Replacements in a minibinder against a PemK/MazF family toxin

The target is a type II toxin-antitoxin system PemK/MazF family toxin from Leuconostoc.

Target sequence: MRDEQVPEMKIYTVDIPYEDIPGSKYRPALVIGMRNGYINVLKITKEHDEKSKAIQDIYYKIEEWQEAGLKVQSYVDCHRTYNVSQDYILRNQPKGELTSKDKTKLFAFVHKLLKAGKIK

Starting binder sequence: QERRYSFLDALIQFRDDELYDLFTAFLQEFQREVRRRRISRRDRRRFARRFLRRSFRRYRRENGGIPFDEEILQIFIQLMLILIRDQ

Predicted starting complex, target first:
């Protein structure tokens, strides 16, 4: 995949491993770049209220989720990235893309978390 | 071949508050200039590249040789193009 073809801020349905148990689940994921030949994504989840306060604090609440192609109020889990093959992204269609408003707010949100040492 | 910087790469580099604040100021100025000059959606990507190159040169002149190199400029350009895509 050429660099200009990386579909940053687009949302794909991707198989994401569970953090706590074996297995994986298909869910929305936000493309944020490419490194070492892999597409890097952040997990998107609707499961906000069930999480600890510390976890809730690293979830970005998507404001224009309908315009982004999501079906319900959803959150970007900024805790960690996941790798997806380029081939998978090339063979599939995105379900949507974050609006410019949410892109700008996500950028500021992640910056704040990095400065506070709450991620990476 | 010019290296493409990702959204994540930009965030890591911008842990430096000076770079983050500068980018944010350029983004705000860019948005004001797009409105003032009535830059079409079709032309915004080309205008963003031009705007950032001019703004970067101006900043270096006015700030007494505080060095921002071509790599930092490319990071600013890539991040702005990501943020404004599909506006």
């Amino acid at each position: 995949m050429r660099d200009e073809q990386v579909p940053e801020m687009k949302i794909y349905t991707v198989d994401i491993p569970y953090e706590d148990i074996p297995g994986s689940k298909y869910r929305p994921a936000l493309v944020i770049g490419m490194r070492n030949g892999y597409i890097n994504v952040l997990k998107i989840t609707k499961e906000h209220d069930e999480k600890s306060k510390a976890i809730q604090d690293i979830y970005y609440k998507i404001e224009e989720w309908q315009e982004a192609g999501l079906k319900v109020q959803s959150y970007v889990d900024c805790h960690r990235t996941y790798n997806v093959s380029q081939d998978y992204i090339l063979r599939n269609q995105p379900k949507g893309e974050l609006t410019s408003k949410d892109k700008t707010k996500l950028f500021a949100f992640v910056h704040k978390l990095l400065k506070a040492g709450k991620i990476k | 071949q010019e290296r493409r910087y990702s959204f994540l790469d930009a965030l890591i580099q911008f842990r430096d508050d000076e770079l983050y604040d500068l980018f944010t100021a350029f983004l705000q100025e860019f948005q004001r200039e797009v409105r003032r000059r009535r830059i079409s959606r079709r032309d915004r990507r080309r205008f963003a590249r031009r705007f950032l190159r001019r703004s970067f040169r101006r900043y270096r002149r006015e700030n007494g040789g505080i060095p921002f190199d071509e790599e930092i400029l490319q990071i600013f350009i890539q991040l702005m193009l990501i943020l404004i895509r599909d506006q």

All structures, and all verdicts on whether binding rises, falls or holds, are computed rather than measured.

The binder's R4 contacts target D3 and forms a salt bridge with E8, D17 pairs with target K115, and I75 has no lasting contact. Against the starting design, is R4Y/D17Q/I75V predicted to bind tighter, looser or the same? Much tighter. Y4 lies against target D3, V6 and E8 and hydrogen-bonds to E8, while Q17 only grazes H111 and K115. The ring's broader contact may outweigh two lost salt bridges, though no replacement is isolated. This variant becomes the reference, the best design so far.

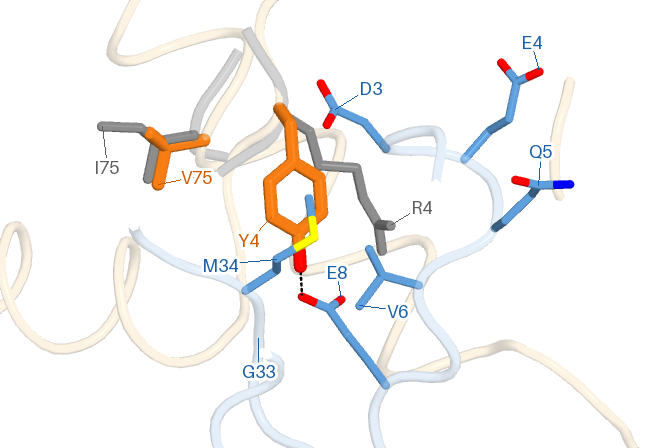
R4Y and I75V are shown with target D3, V6 and E8, with old side chains gray, new ones orange and target residues blue. These views use one predicted model apiece and draw its polar contacts as dashes; only those that persist from model to model count as bonds in the text.

Binder Q17 grazes target H111 and K115, Y20 rests on target F107 and H111, and I84 brushes target S100. What is the expected outcome of Q17D/Y20F/I84P? Probably greatly diminished binding. No reliable complex emerges. Proline may disturb the end of the binder's fourth helix.

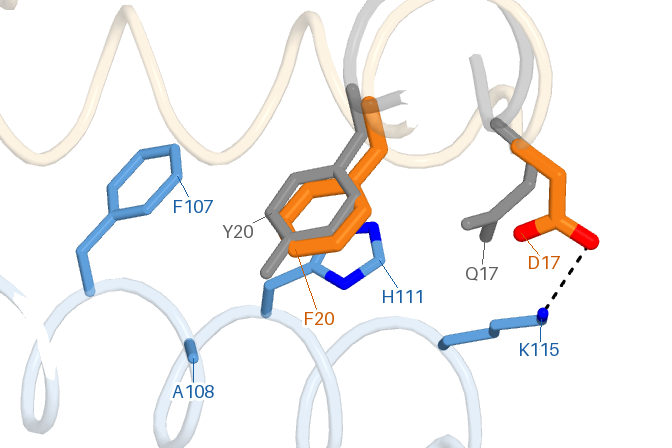
Y20F and Q17D are shown with target F107, H111 and K115.

Binder F7 sits among target M9, I32, L106 and F107, R85 bonds to target E8, E97 and K103, and Q78 has no stable contact. Might F7W/Q78L/R85S be expected to bind more poorly? Yes, far more poorly. The binder's placement becomes uncertain, and the contacts do not reveal why.

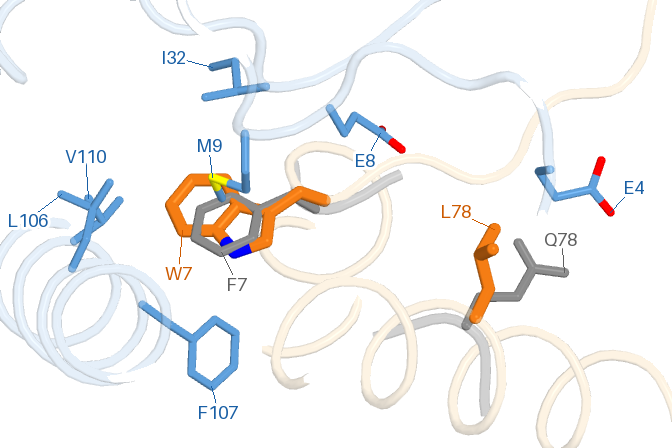
F7W and Q78L are shown with target M9, I32, L106 and F107.

Binder Y20 leans on target F107 and H111, while M80, in the fourth helix, has no regular partner on the target. Is Y20F/M80R predicted to help, hurt or be neutral? It hurts badly, leaving no dependable pose. A charge at position 80 might upset the binder's own packing.

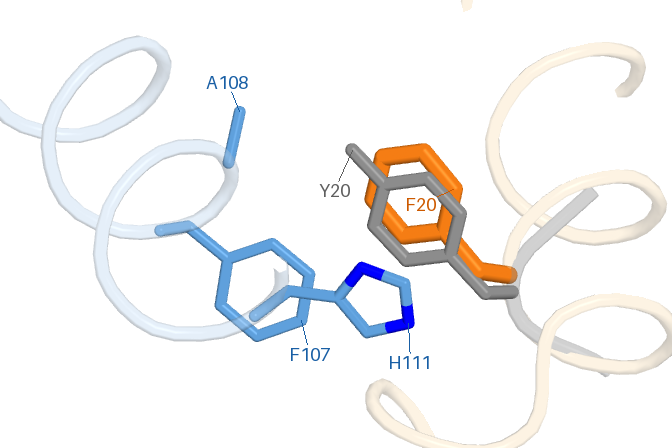
Y20F, overlaid on the reference pose, is shown with target F107, A108 and H111.

Binder F7 and Y20 both press on target F107. Is F7S/Y20K expected to enhance or reduce affinity? To reduce it sharply. No convincing complex forms, plausibly because a small polar residue and a charged one cannot cover the hydrophobic surface as two rings do.

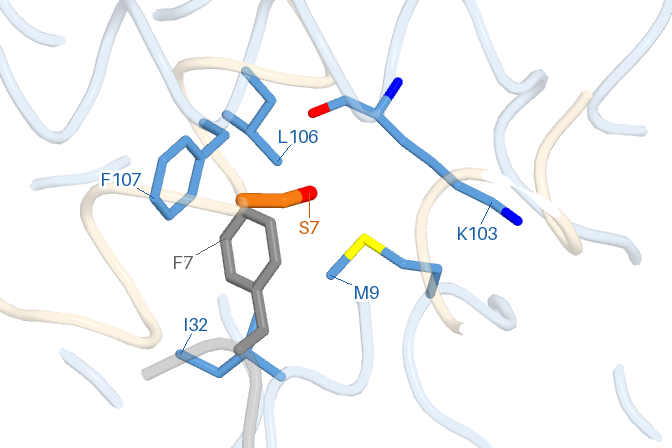
F7S, overlaid on the reference pose, is shown with target M9, I32 and F107.

Binder Y20 meets target F107 and H111, and L27 just reaches target T104. Does Y20F/L27Y leave predicted affinity intact? No, it drops. F20 and Y27 keep those contacts, but binder Q87 loses target E97, and the cause is unclear. Since the pose survives, Y20F alone probably does not explain the earlier collapses.

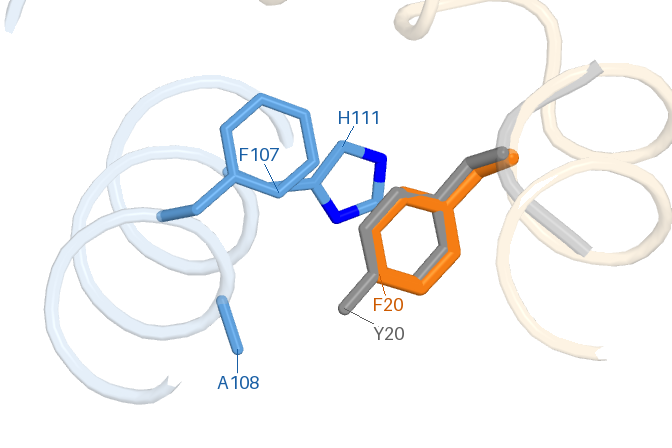
Y20F is shown with target F107, A108 and H111.

Binder I82 touches target E8 and K103, while R85 forms a salt bridge with target E97 but lies near the like-charged K103. Is the predicted verdict on I82V/R85S tighter, looser or the same? Tighter. V82 keeps its contacts, and S85 hydrogen-bonds to target E97, K103 and, through its backbone, S100. Relief of charge repulsion may contribute. Both replacements enter the reference.

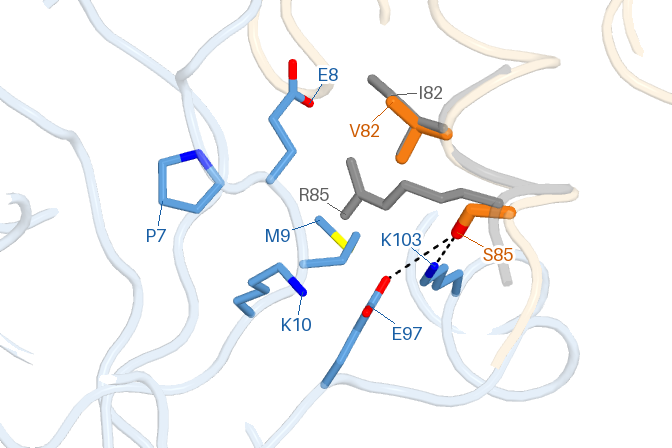
R85S and I82V are shown with target E8, E97 and K103.

Binder L11 nestles against target F107, V110, H111 and L114, and L83 contacts target S100 and K103. What is the expected outcome of L11I/L83N? Probably much weaker binding. The pose is no longer trustworthy. Isoleucine branches close to the backbone and may fit poorly, while asparagine gives up hydrophobic surface.

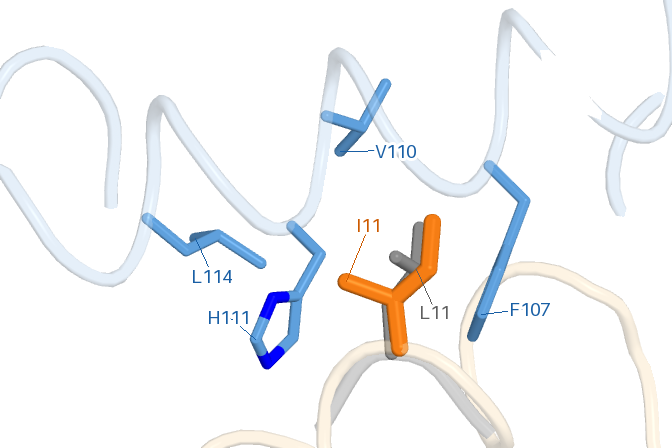
L11I is shown with target F107, V110, H111 and L114.

In the binder's first helix, F7 fills the site lined by target M9, I32, L106 and F107, and L8 packs against target I32 with a backbone hydrogen bond. Might F7W/L8E be expected to bind more poorly? No, binding should be similar. W7 additionally reaches target V110. Binder E8 gains a salt bridge to target R35 but loses the backbone bond, so gains and losses may cancel. The reference stays.

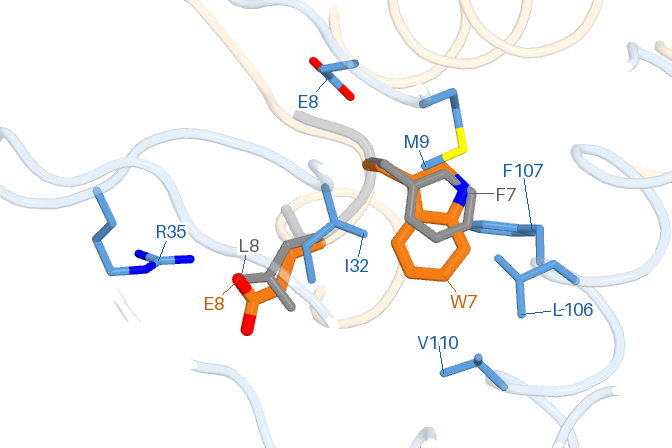
F7W and L8E are shown with target I32, R35, F107 and V110.

Binder F14 lies on target F107, near binder F7, and its backbone bonds to target H111. Is F7W/F14L predicted to help, hurt or be neutral? It helps. The pose shifts, and W7 adds packing with target E8, L42 and V110, while L14 keeps only the backbone bond. Binder Y4 loses its contacts, but Y5 engages target M34 and R35. The smaller leucine may let the larger ring settle in. This pair joins the reference.

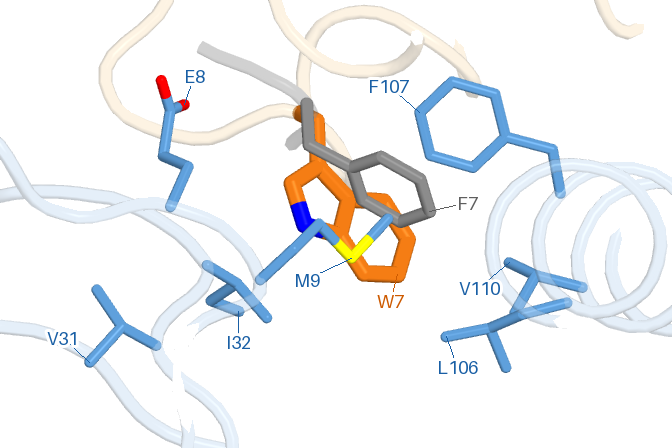
F7W is shown with target M9, I32, F107 and V110.

Binder L14 holds target H111 through its backbone, and L83 now rests on target K103 and F107. Is L14A/L83F expected to enhance or reduce affinity? To reduce it greatly, with no credible pose. Alanine may leave a gap, or phenylalanine may crowd the interface.

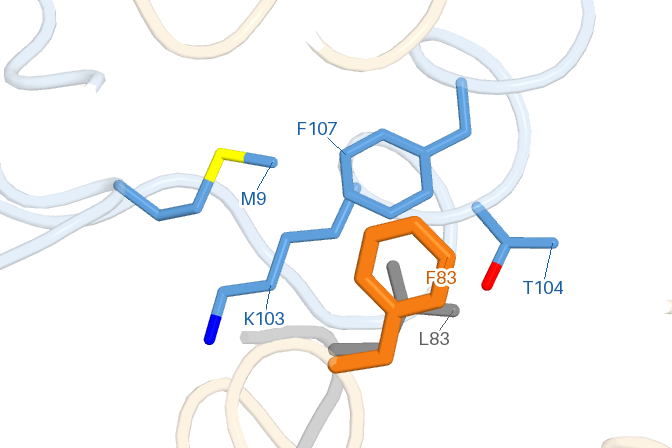
L83F, overlaid on the reference pose, is shown with target K103 and F107.

Binder D9 has no persistent contact, whereas L79 touches target F107. Does D9E/L79A leave predicted affinity intact? No, it drops steeply, and the complex is poorly defined. Alanine is probably too short to cover F107.

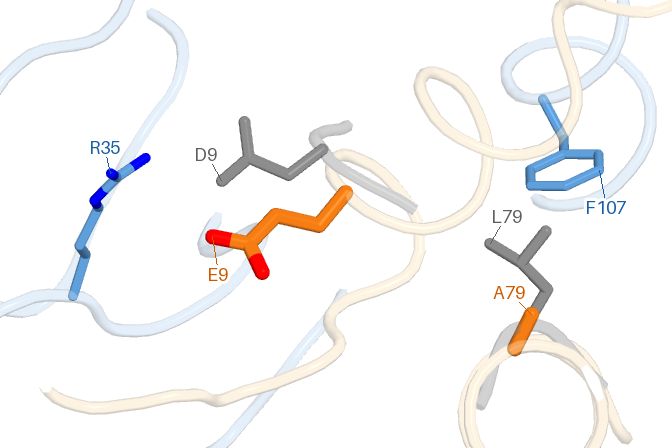
D9E and L79A are shown with target R35 and F107.

Binder Y20 now hydrogen-bonds to the backbone of target A108 and leans on H111. Binder S85 skims target E8, E97 and K103, and D9 has no settled partner. Is D9Y/Y20L/S85K predicted to be tighter, looser or the same? Far looser, without a reliable pose. Leucine lacks both ring and hydroxyl, and lysine may restore repulsion with K103.

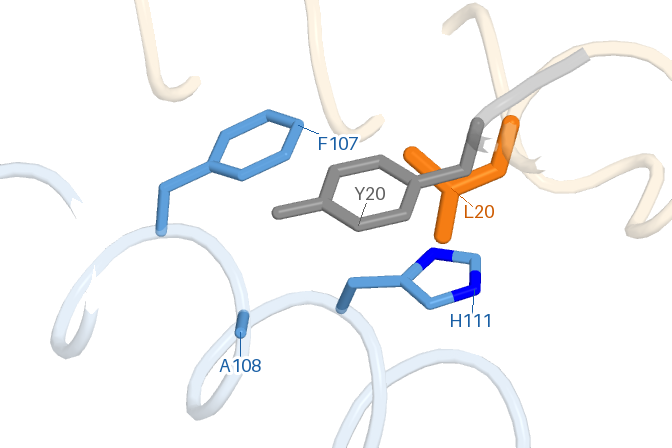
Y20L is shown with target F107, A108 and H111.

Binder Y5 shares a backbone hydrogen bond with target M34 and lies against R35, while Q17 hydrogen-bonds to target K115. What is the expected outcome of Y5W/Q17F? Probably greatly diminished binding. No clear arrangement emerges. Phenylalanine cannot supply glutamine's hydrogen bond, and tryptophan may fit the loop badly.

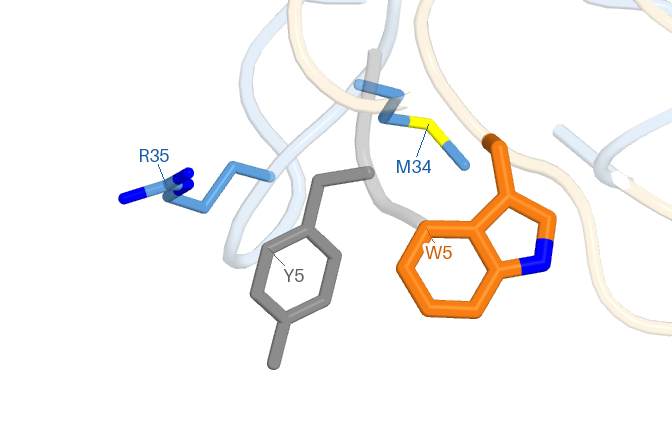
Y5W, overlaid on the reference pose, is shown with target M34 and R35.

Binder W7 reaches target L42 and V110 in its hydrophobic site, and L79 covers target F107. Might W7F/L79M be expected to bind more poorly? Yes, much more poorly. M79 still meets F107, but F7 loses L42 and V110. Binder Y4 regains its contacts as Y5 loses its own, suggesting that tryptophan supports the shifted arrangement.

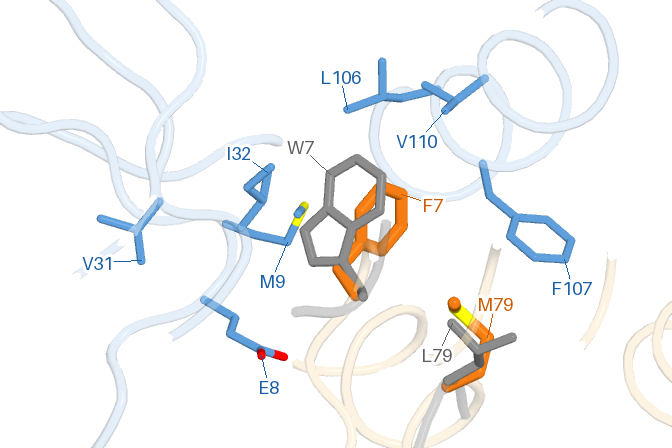
W7F and L79M are shown with target I32, F107 and V110.

Binder L14 and Y20 both contact target H111. Is L14Q/Y20R predicted to help, hurt or be neutral? It hurts severely, and the binder has no secure placement. Polar side chains may weaken the packing where its first two helices meet the target.

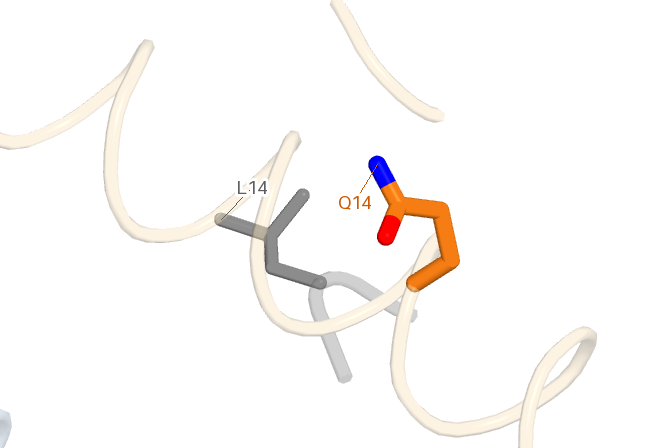
L14Q is overlaid on the reference pose, with no target residue close enough to draw.

Binder Y20 contacts target A108 and H111, while R45, in the third helix, has no lasting contact. Is Y20W/R45E expected to enhance or reduce affinity? Neither. W20 trades the hydrogen bond for packing across target F107, A108 and H111, and E45 remains unengaged. A large ring apparently serves without the hydroxyl. The reference is unchanged.

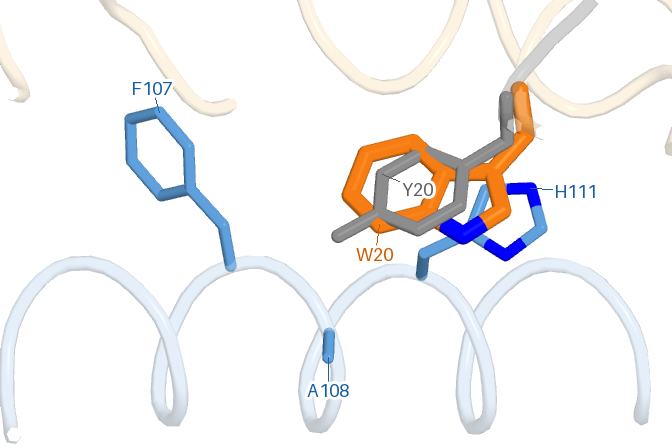
Y20W is shown with target F107, A108 and H111.

Binder Y5 holds target M34 and R35, W7 fills the hydrophobic site, and V82 touches target E8, M9 and F107. Does Y5L/W7F/V82Y leave predicted affinity intact? No, it falls sharply. L5 disengages, F7 loses target L42, L106 and V110, and Y82 retains only E8. Packing appears to suffer at all three positions.

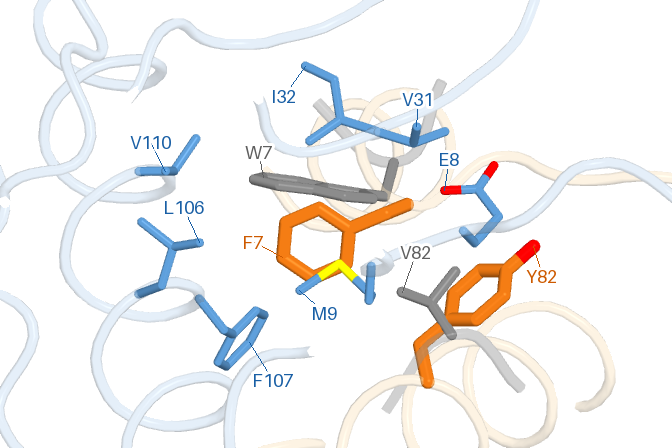
W7F and V82Y are shown with target E8, M9, I32 and F107.

Binder W7 and L8 both pack against target I32, and Q17 bonds to target K115. Is W7F/L8T/Q17V predicted to be tighter, looser or the same? Much looser. The pose shifts, T8 keeps I32, V17 scarcely reaches K115, and F7 again misses L42 and V110. Every return to phenylalanine fares badly, which implicates the smaller ring, although it never changes alone.

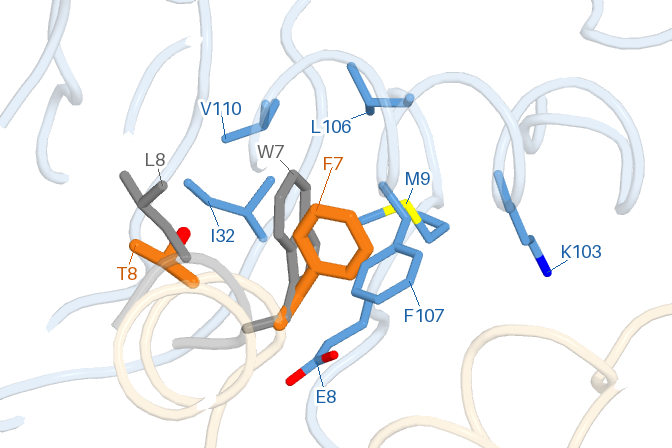
W7F and L8T are shown with target M9, I32, F107 and V110.

The best design comes from the F7W/F14L step. It carries R4Y/F7W/F14L/D17Q/I75V/I82V/R85S and is predicted to bind far better than the starting design.

Final binder sequence: QERYYSWLDALIQLRDQELYDLFTAFLQEFQREVRRRRISRRDRRRFARRFLRRSFRRYRRENGGIPFDEEILQVFIQLMLVLISDQ

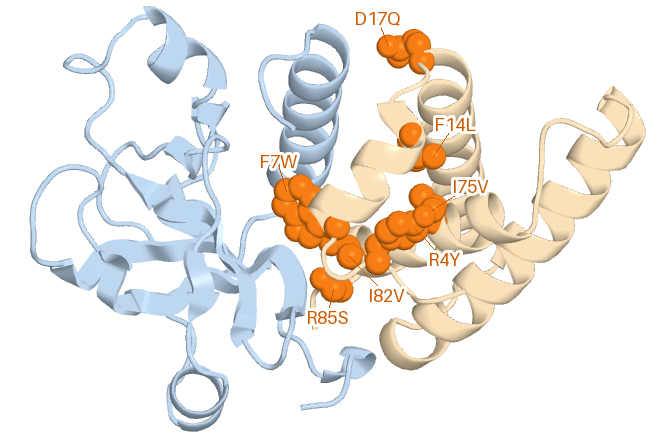
The final complex shows the target in pale blue and the binder in pale orange, with changed side chains as orange spheres.

The predictions favor a binder that covers the hydrophobic surface around target F107. Tryptophan at binder position 7, alongside leucine at 14, reaches target M9, I32, L42, L106 and V110. Binder L11, L79, V82 and L83 complete the cover with aliphatic side chains, and position 20 suits tyrosine or tryptophan against target H111. At the edges, the favored design has Y5 beside target M34 and R35, a hydrogen-bonding glutamine at 17 for target K115, and a small neutral serine at 85 near target K103.

The predictions disfavor shrinking position 7 or 79, resizing the leucine at 83, adding bulk at 82, dropping the ring at 20, and placing positive charge at 85. Because every step combines replacements, these preferences remain inferences.